# Fitting a helical minibinder to S-adenosylmethionine decarboxylase

S-adenosylmethionine decarboxylase is an enzyme of polyamine biosynthesis, and the target here is its proenzyme from Spirochaetia, or possibly one domain of it. The site is built mostly from beta strands, which display a mixture of aromatic, aliphatic and charged side chains along with several histidines.

Target sequence: MEDPLGEHYIIELYECSHEILDNLEQVQTTLLDAADISGATIIDQRFHKFSPQGVSGVVVIAESHLSIHTWPELGYAALDLFTCSKDMDIQKALDLLKRVFKPGDVVVEYIQRGLMDPAYRKNQRLHQFRQATVTAGHQ

The binder has 71 residues and lays two helices against this surface.

Starting sequence: SEREAAIARQFEERMKVMKEMFAELFELLLKSSGDGGERAARLEEFFKEQIEAMEERFERIFERFMRAFRS

The predicted pose of the binder on its target:
Amino acid sequence: MEDPLGEHYIIELYECSHEILDNLEQVQTTLLDAADISGATIIDQRFHKFSPQGVSGVVVIAESHLSIHTWPELGYAALDLFTCSKDMDIQKALDLLKRVFKPGDVVVEYIQRGLMDPAYRKNQRLHQFRQATVTAGHQ
Amino acid sequence: SEREAAIARQFEERMKVMKEMFAELFELLLKSSGDGGERAARLEEFFKEQIEAMEERFERIFERFMRAFRS
């Protein structure tokens, strides 16, 4: 069980429908619903529709946020889910996103964020390569 | 090329809009917290980190988009 100050889920959806990704209302409703179903308390949100196509949005939750950017012309959506609470059910949010956007492929990455030492956060990303050559006391 | 320049402008516009949206939300959160000093500093640090993460994500997406486009 991890106990960081925050967690960051990087989600990429591929092969989504152009119409769904370009629909401001549907993208907005889906991200708000994902925040809600995961157990987050929504504080505020902003969404923007670009010309000729594409949507970007952010949902602010208690000390965290969720964001989405869509490229309908590529069938691609990039999402970022930040959370400071272990009570949030990220899998439920992910399942909802899959049901609505119906991607052909999904990539999810996980990063610990908001640890007390900023150098520790940078080392986690770089550490994957160096881990095999460094003794246990360094972590 | 004209196509590459158009794509770059699209990414720059998205970055600008997202930064503006974050700035608006940051100001609202500062007001709703009601407490200054330490909390305001933590909120500012948090938003700076989110903007930096967003910039890194956009650069990665832009590079992948340009690679796929050229191939």
């Amino acid at each position: 069980m991890e106990d960081p100050l925050g967690e960051h889920y990087i989600i990429e959806l591929y092969e989504c429908s152009h119409e769904i990704l370009d629909n401001l209302e549907q993208v907005q409703t889906t991200l708000l619903d994902a925040a809600d179903i995961s157990g987050a308390t929504i504080i505020d949100q902003r969404f923007h529709k670009f010309s000729p196509q594409g949507v970007s949005g952010v949902v602010v939750i208690a000390e965290s946020h969720l964001s989405i950017h869509t490229w309908p012309e590529l069938g691609y959506a990039a999402l970022d889910l930040f959370t400071c609470s272990k009570d949030m059910d990220i899998q439920k949010a992910l399942d909802l996103l899959k049901r609505v956007f119906k991607p052909g492929d999904v990539v999810v990455e996980y990063i610990q964020r908001g640890l007390m030492d900023p150098a520790y956060r940078k080392n986690q990303r770089l550490h994957q390569f160096r881990q095999a050559t460094v003794t246990a006391g360094h972590q | 090329s004209e196509r590459e320049a158009a794509i770059a402008r699209q990414f720059e516009e998205r970055m600008k809009v997202m930064k503006e949206m974050f700035a608006e939300l940051f100001e609202l959160l500062l007001k709703s917290s009601g407490d200054g000093g330490e909390r305001a500093a933590r909120l500012e640090e948090f938003f700076k980190e989110q903007i930096e993460a967003m910039e890194e994500r956009f650069e990665r997406i832009f590079e992948r988009f340009m690679r796929a486009f050229r191939s």

Every structure and every effect on binding described here comes from computation, with nothing measured in a lab. Each design makes one mutation in the running best, which at first is the starting sequence.

## Helix 1 and the margins of the interface

The first mutation is Arg14Trp. In helix 1 of the binder, Arg14 lies against the target's Phe50 and Trp71 and hydrogen-bonds to the backbone of its Thr70. Predicted affinity falls. The mutant cannot be placed on the target with confidence, so its contacts are unknown. A rigid indole may be unable to copy the way arginine threads past aromatic rings to reach a backbone.

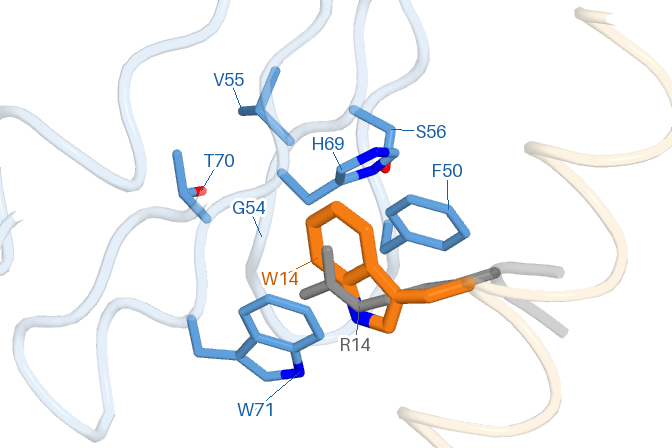
Arg14Trp, with the old side chain in gray, the new one in orange and target residues, including Phe50, Thr70 and Trp71, in blue. Only one of the repeated predictions is pictured each time, with dashes for its possible hydrogen bonds; a bond that most other predictions lack is treated as absent in the text.

Farther along helix 1, Leu29Thr replaces a leucine that only grazes the target's Ile43 and Val60. Predicted affinity is about the same, and the mutation is not kept. Threonine still brushes Val60, while the target's Glu73 trades a hydrogen bond from binder Gln10 for a salt bridge from Arg14. Such light contact at position 29 probably contributes little.

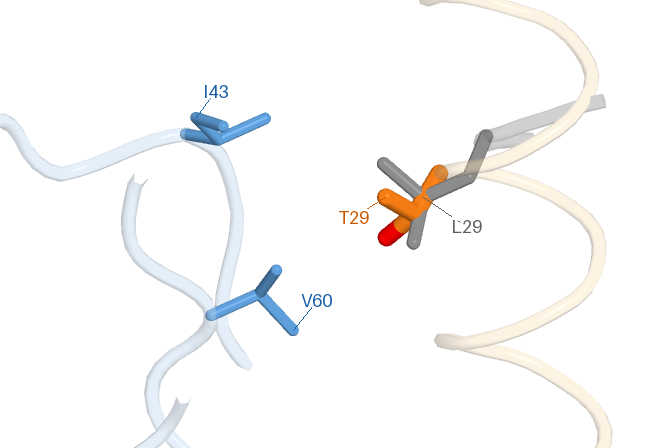
Leu29Thr beside the target's Ile43 and Val60.

Glu56Asp shortens an acidic side chain in helix 2 that has no lasting contact with the target. There is no clear predicted gain or loss, so glutamate stays. Aspartate finds no steady partner either, which likely explains why the choice matters so little.

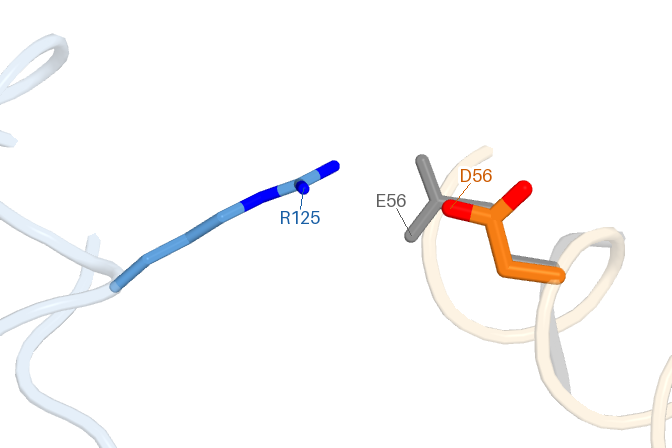
Glu56Asp shown with the target's Arg125.

Arg14Thr returns to the arginine that touches the target's Phe50, Trp71 and Thr70 backbone. The result is a predicted loss. Threonine contacts target Phe50, His69 and Trp71 but lacks the backbone hydrogen bond, and among other changes, binder Gln50 loses its bond to target His65. Together with the tryptophan result, this suggests that position 14 needs both flexible reach and a tip that donates hydrogen bonds.

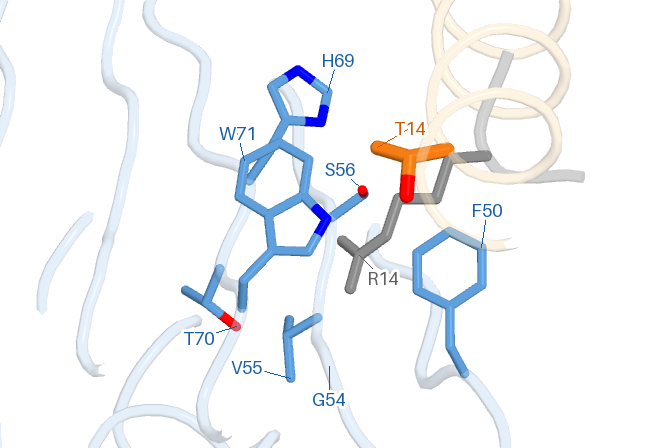
Arg14Thr among the target's Phe50, His69, Thr70 and Trp71.

## The middle of helix 2

Phe58Leu exchanges a binder ring that rests on the target's His69 for a smaller aliphatic group. Predicted affinity rises, and this design becomes the running best. Leucine keeps the His69 contact, and binder Arg14 gains a hydrogen bond to the backbone of target Val55. Removing some bulk may let the surrounding interface settle more comfortably.

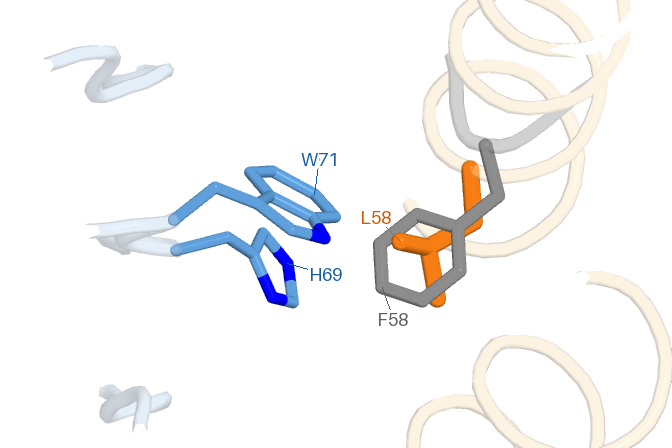
Phe58Leu next to the target's His69 and Trp71.

Next door, Arg57Trp replaces an arginine that forms salt bridges with the target's Glu12 and Asp80. This brings a predicted loss. Tryptophan spreads over target Ile10, His69, Ala78, Leu79 and Asp80, but the salt bridges disappear, as do hydrogen bonds from binder Arg14 to target Val55 and from binder Arg64 to target Tyr76. Broader contact apparently cannot replace a positive charge facing an acidic patch.

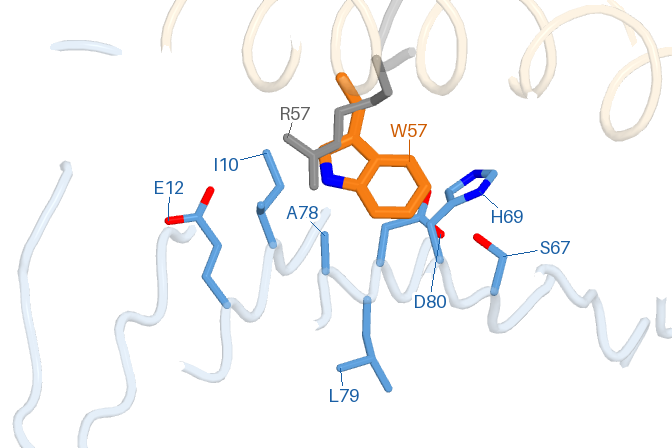
Arg57Trp with the target's Ile10, Glu12, His69, Ala78 and Asp80.

Ala53Phe enlarges a binder residue that only just reaches the target's Phe82. Predicted affinity falls. The new ring meets target His8 and Ile10, and the binder shifts. Although some contacts form elsewhere, its Arg14 loses hydrogen bonds to target Val55 and Ser56. The ring may be too large to fit without disturbing the rest of the interface.

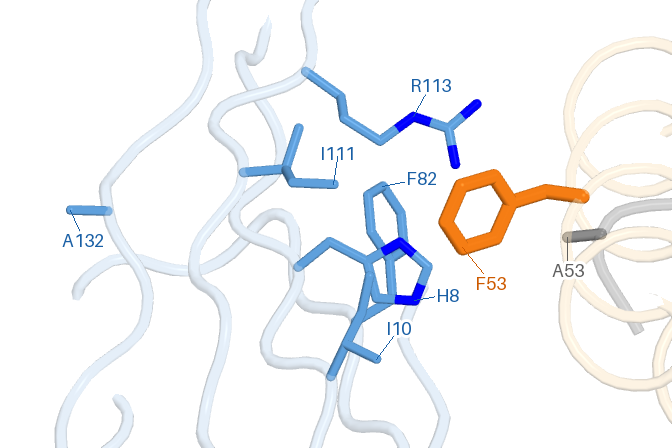
Ala53Phe with the target's His8, Ile10, Phe82 and Arg113.

## Helix 1 along the aromatic residues

Glu13Asn alters a binder glutamate that leans on the target's Phe50. Predicted affinity holds roughly level, and the running best is unchanged. The shorter asparagine only skims Phe50, while binder Met21 picks up target His48. Neither the charge nor close contact at position 13 seems essential.

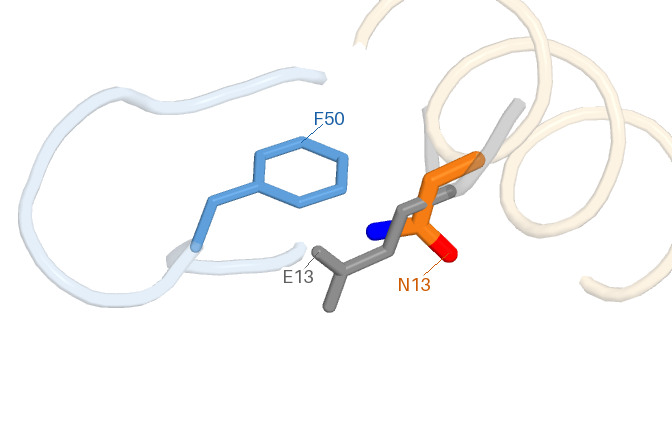
Glu13Asn beside the target's Phe50.

In Phe11Trp, the binder ring that sits against the target's Trp71 grows into an indole. The outcome is a predicted loss. The new side chain makes no steady contact, the binder moves, and its Phe65 also parts from Trp71. Binder Arg14 gives up its bonds to target Val55 and Ser56. Being aromatic is apparently not enough here, and the size of the ring may matter too.

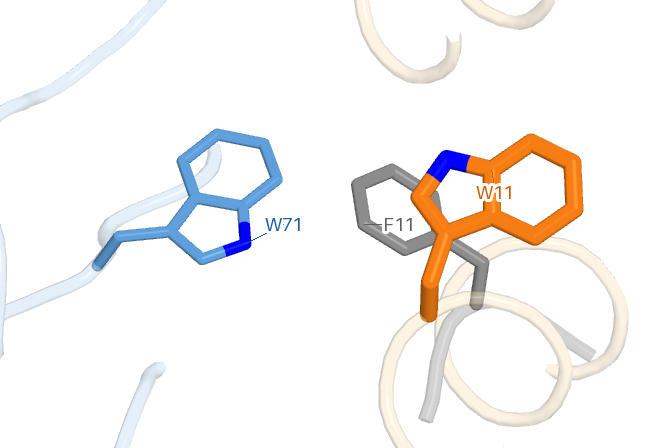
Phe11Trp with the target's Trp71.

Met21Gln puts an amide in place of a binder methionine lying across the target's Arg46 and Phe47. Predicted affinity falls. Glutamine touches target Val58 and hydrogen-bonds to Ser56, while binder Arg14 loses its own bonds to Ser56 and Val55. The amide may compete for a partner that was already satisfied, while giving up useful nonpolar contact.

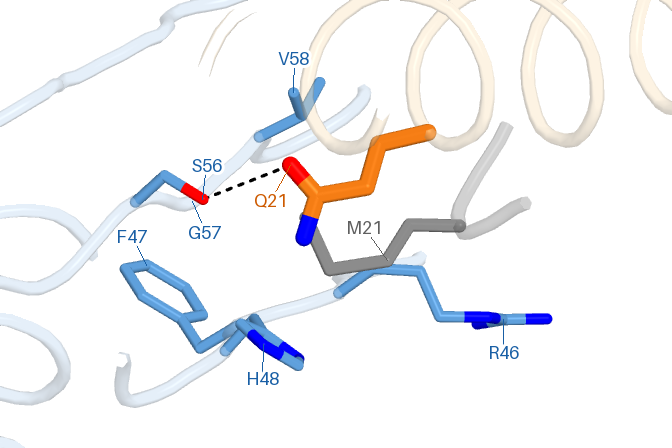
Met21Gln among the target's Arg46, Phe47, Ser56 and Val58.

## Opposite the target's His69

Leu58Pro changes the helix 2 leucine that contacts the target's His69. Predicted affinity falls sharply, and no reliable arrangement of the complex emerges. Proline has no backbone amide hydrogen to donate and tends to kink helices, so distortion of helix 2 is the likely cause.

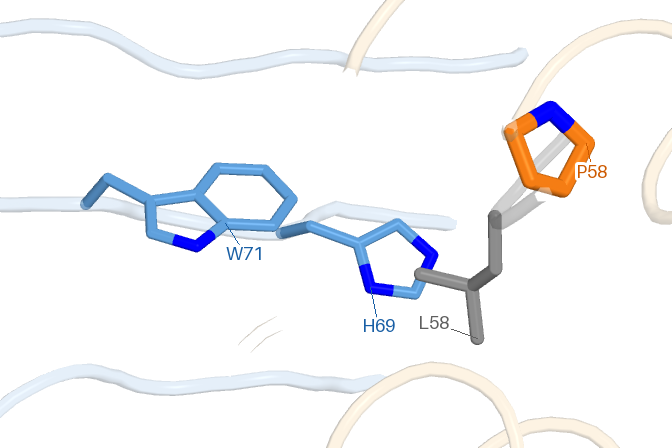
Leu58Pro shown with the target's His69 and Trp71.

Leu58Val trims one carbon from the same leucine, still resting on target His69. This is a predicted loss, so Leu58 stays. Valine has no steady contact with the target, and the bond from binder Arg14 to target Val55 goes. Leucine seems to offer the best balance among the residues tried, reaching farther than valine, taking less room than phenylalanine and suiting a helix better than proline.

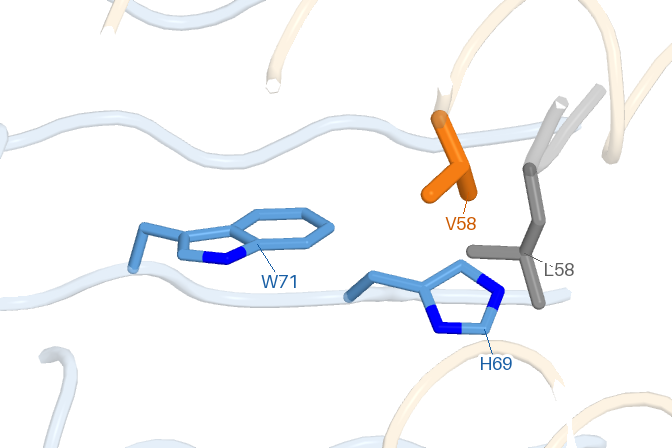
Leu58Val near the target's His69 and Trp71.

## Around the target's Val60 and Phe82

Leu25Ile moves the branch point of a helix 1 side chain that touches the target's Asp44, Arg46 and Val60. It gives a predicted gain and joins Leu58 in the running best. Isoleucine keeps those partners and adds target Gln45, and the binder shifts, with its own Phe47 now meeting target Val60. Since the two side chains are the same size, the benefit probably comes from shape.

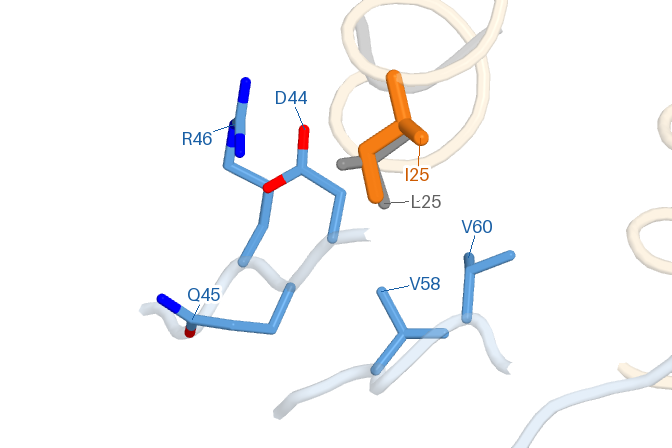
Leu25Ile against the target's Asp44, Gln45, Arg46 and Val60.

Ala53Leu revisits the helix 2 alanine, which now sits against the target's Phe82. Predicted affinity rises, and the mutation is carried forward. Leucine contacts both Phe82 and target Arg113. Binder Gln50 gains a hydrogen bond to target Ser64 and binder Arg57 reaches target Ile10, though binder Met18 leaves target Ser56. Leucine seems to fill space that the larger phenylalanine could not use, with the caveat that phenylalanine was tried before Ile25 was in place.

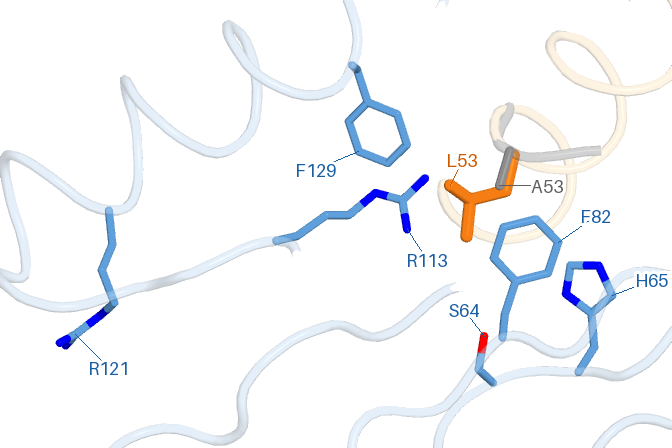
Ala53Leu with the target's Ser64, Phe82 and Arg113.

Ile25Tyr places a phenol ring where the binder's isoleucine meets the target's Asp44, Gln45, Arg46 and Val60. The predicted loss is large. Tyrosine retains Val60 but leaves the others, lying against target His65 and hydrogen-bonding to it and to the Ser64 backbone. The binder shifts and gains salt bridges, yet its Arg14 loses target Val55 and Ser56, and its Phe22 loses target Val58. A long ring here probably forces a poorer overall fit.

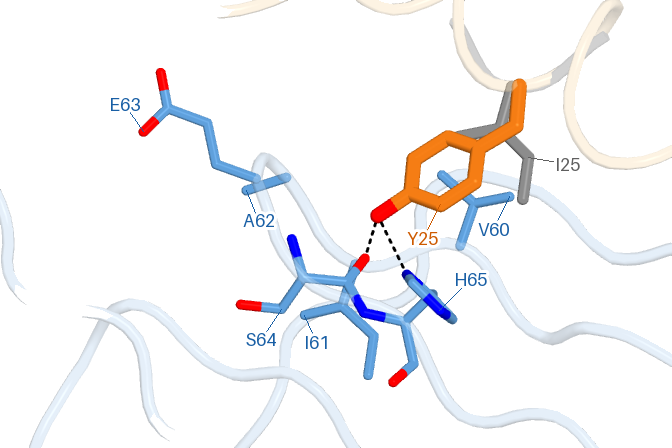
Ile25Tyr, with the old binder laid onto the new pose, near the target's Val60, Ser64 and His65.

## Facing the target's Trp71 and His65

Toward the end of helix 2, Phe65Leu replaces a ring that contacts the target's Trp71, Leu74 and Tyr76. Predicted affinity falls. Leucine touches the same residues, so the contacts alone do not explain the result. A flat ring may simply cover this aromatic patch better.

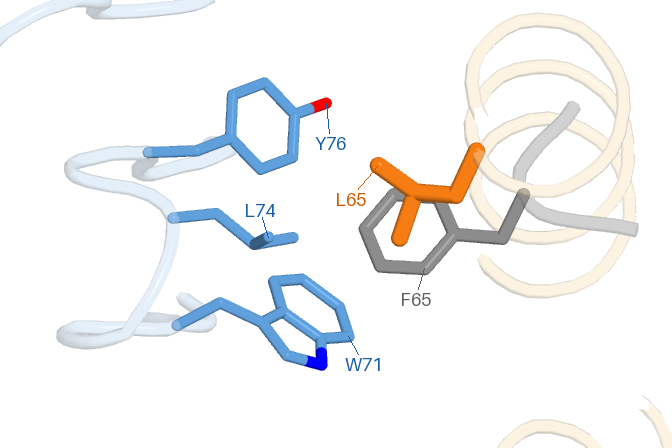
Phe65Leu beside the target's Trp71, Leu74 and Tyr76.

Met54Ile swaps a flexible helix 2 methionine, in only faint contact with the target's His65, for a branched side chain. Predicted affinity falls steeply. Isoleucine brushes target Ser67, His69 and Asp80, and the binder changes position. Its Phe46 and Phe47 come away from target Val60, and its Gln50 loses the bond to target Ser64. Methionine may help set how the helices sit, despite touching the target so little.

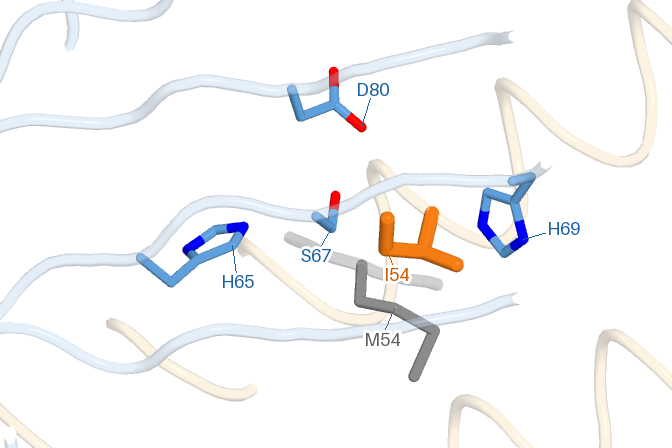
Met54Ile with the target's His65, Ser67, His69 and Asp80.

Phe11Ile makes an aliphatic side chain of the helix 1 ring that rests on the target's Trp71. A large predicted loss follows. Isoleucine holds no steady target contact, and the binder shifts. With both a larger and a smaller hydrophobic residue losing Trp71, phenylalanine's particular shape appears to help anchor this end.

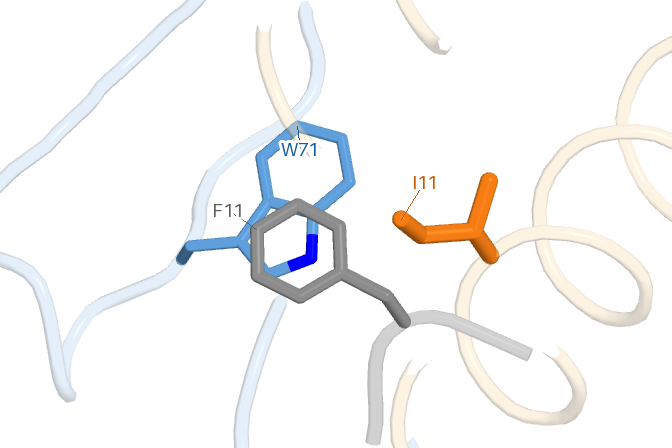
Phe11Ile shown with the target's Trp71.

Met54Gln gives a polar tip to the binder side chain that lightly touches target His65. Predicted affinity falls a long way. Glutamine hydrogen-bonds to the target's His65, Ser67 and His69, but the binder moves, its Gln50 losing the bond to target Ser64 and its Arg57 leaving target Ile10. The new bonds may not repay the cost of taking an amide out of water. Given the isoleucine result, this position seems to need a chain that is both unbranched and nonpolar.

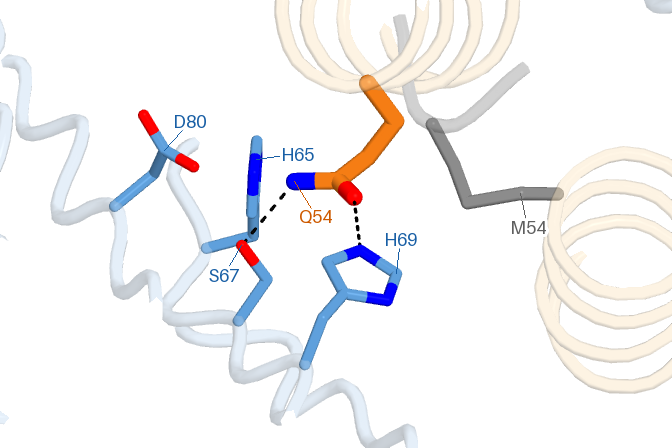
Met54Gln among the target's His65, Ser67, His69 and Asp80.

## The interface as a whole

The best design combines Leu25Ile + Ala53Leu + Phe58Leu. It shows a large predicted gain over the start, and its interface is modelled with confidence.

Final sequence: SEREAAIARQFEERMKVMKEMFAEIFELLLKSSGDGGERAARLEEFFKEQIELMEERLERIFERFMRAFRS

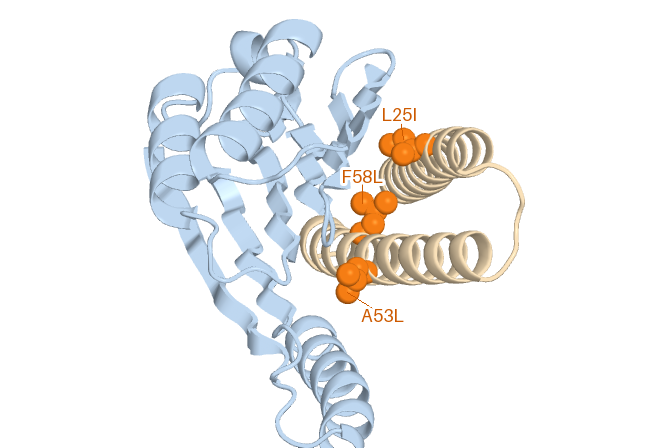
The final complex, with the target in pale blue, the binder in pale orange and the side chains of Leu25Ile + Ala53Leu + Phe58Leu as orange spheres.

The predictions favor medium-sized aliphatic side chains at three binder positions: isoleucine at 25 against the target's Asp44 to Arg46 and Val60, leucine at 53 against its Phe82 and Arg113, and leucine at 58 against its His69. Around the target's Trp71 they favor phenylalanine, at binder positions 11 and 65. Methionine is preferred to the alternatives tried at 21 and 54.

Among polar contacts, the predictions favor arginine at binder position 14, where it reaches past aromatic rings to the target's Ser56 and the backbone of its Val55 and Thr70, and at 57, where it pairs with target Glu12 and Asp80. Binder positions 13, 29 and 56 tolerate the mutations tried.

The modelled outcomes argue against aromatic rings at binder positions 25 and 53, tryptophan at 11, 14 and 57, and proline or valine at 58. They also argue against trading the methionines at 21 and 54 for glutamine to gain hydrogen bonds. On this target, added contacts are predicted to help when they leave the binder's main existing contacts in place.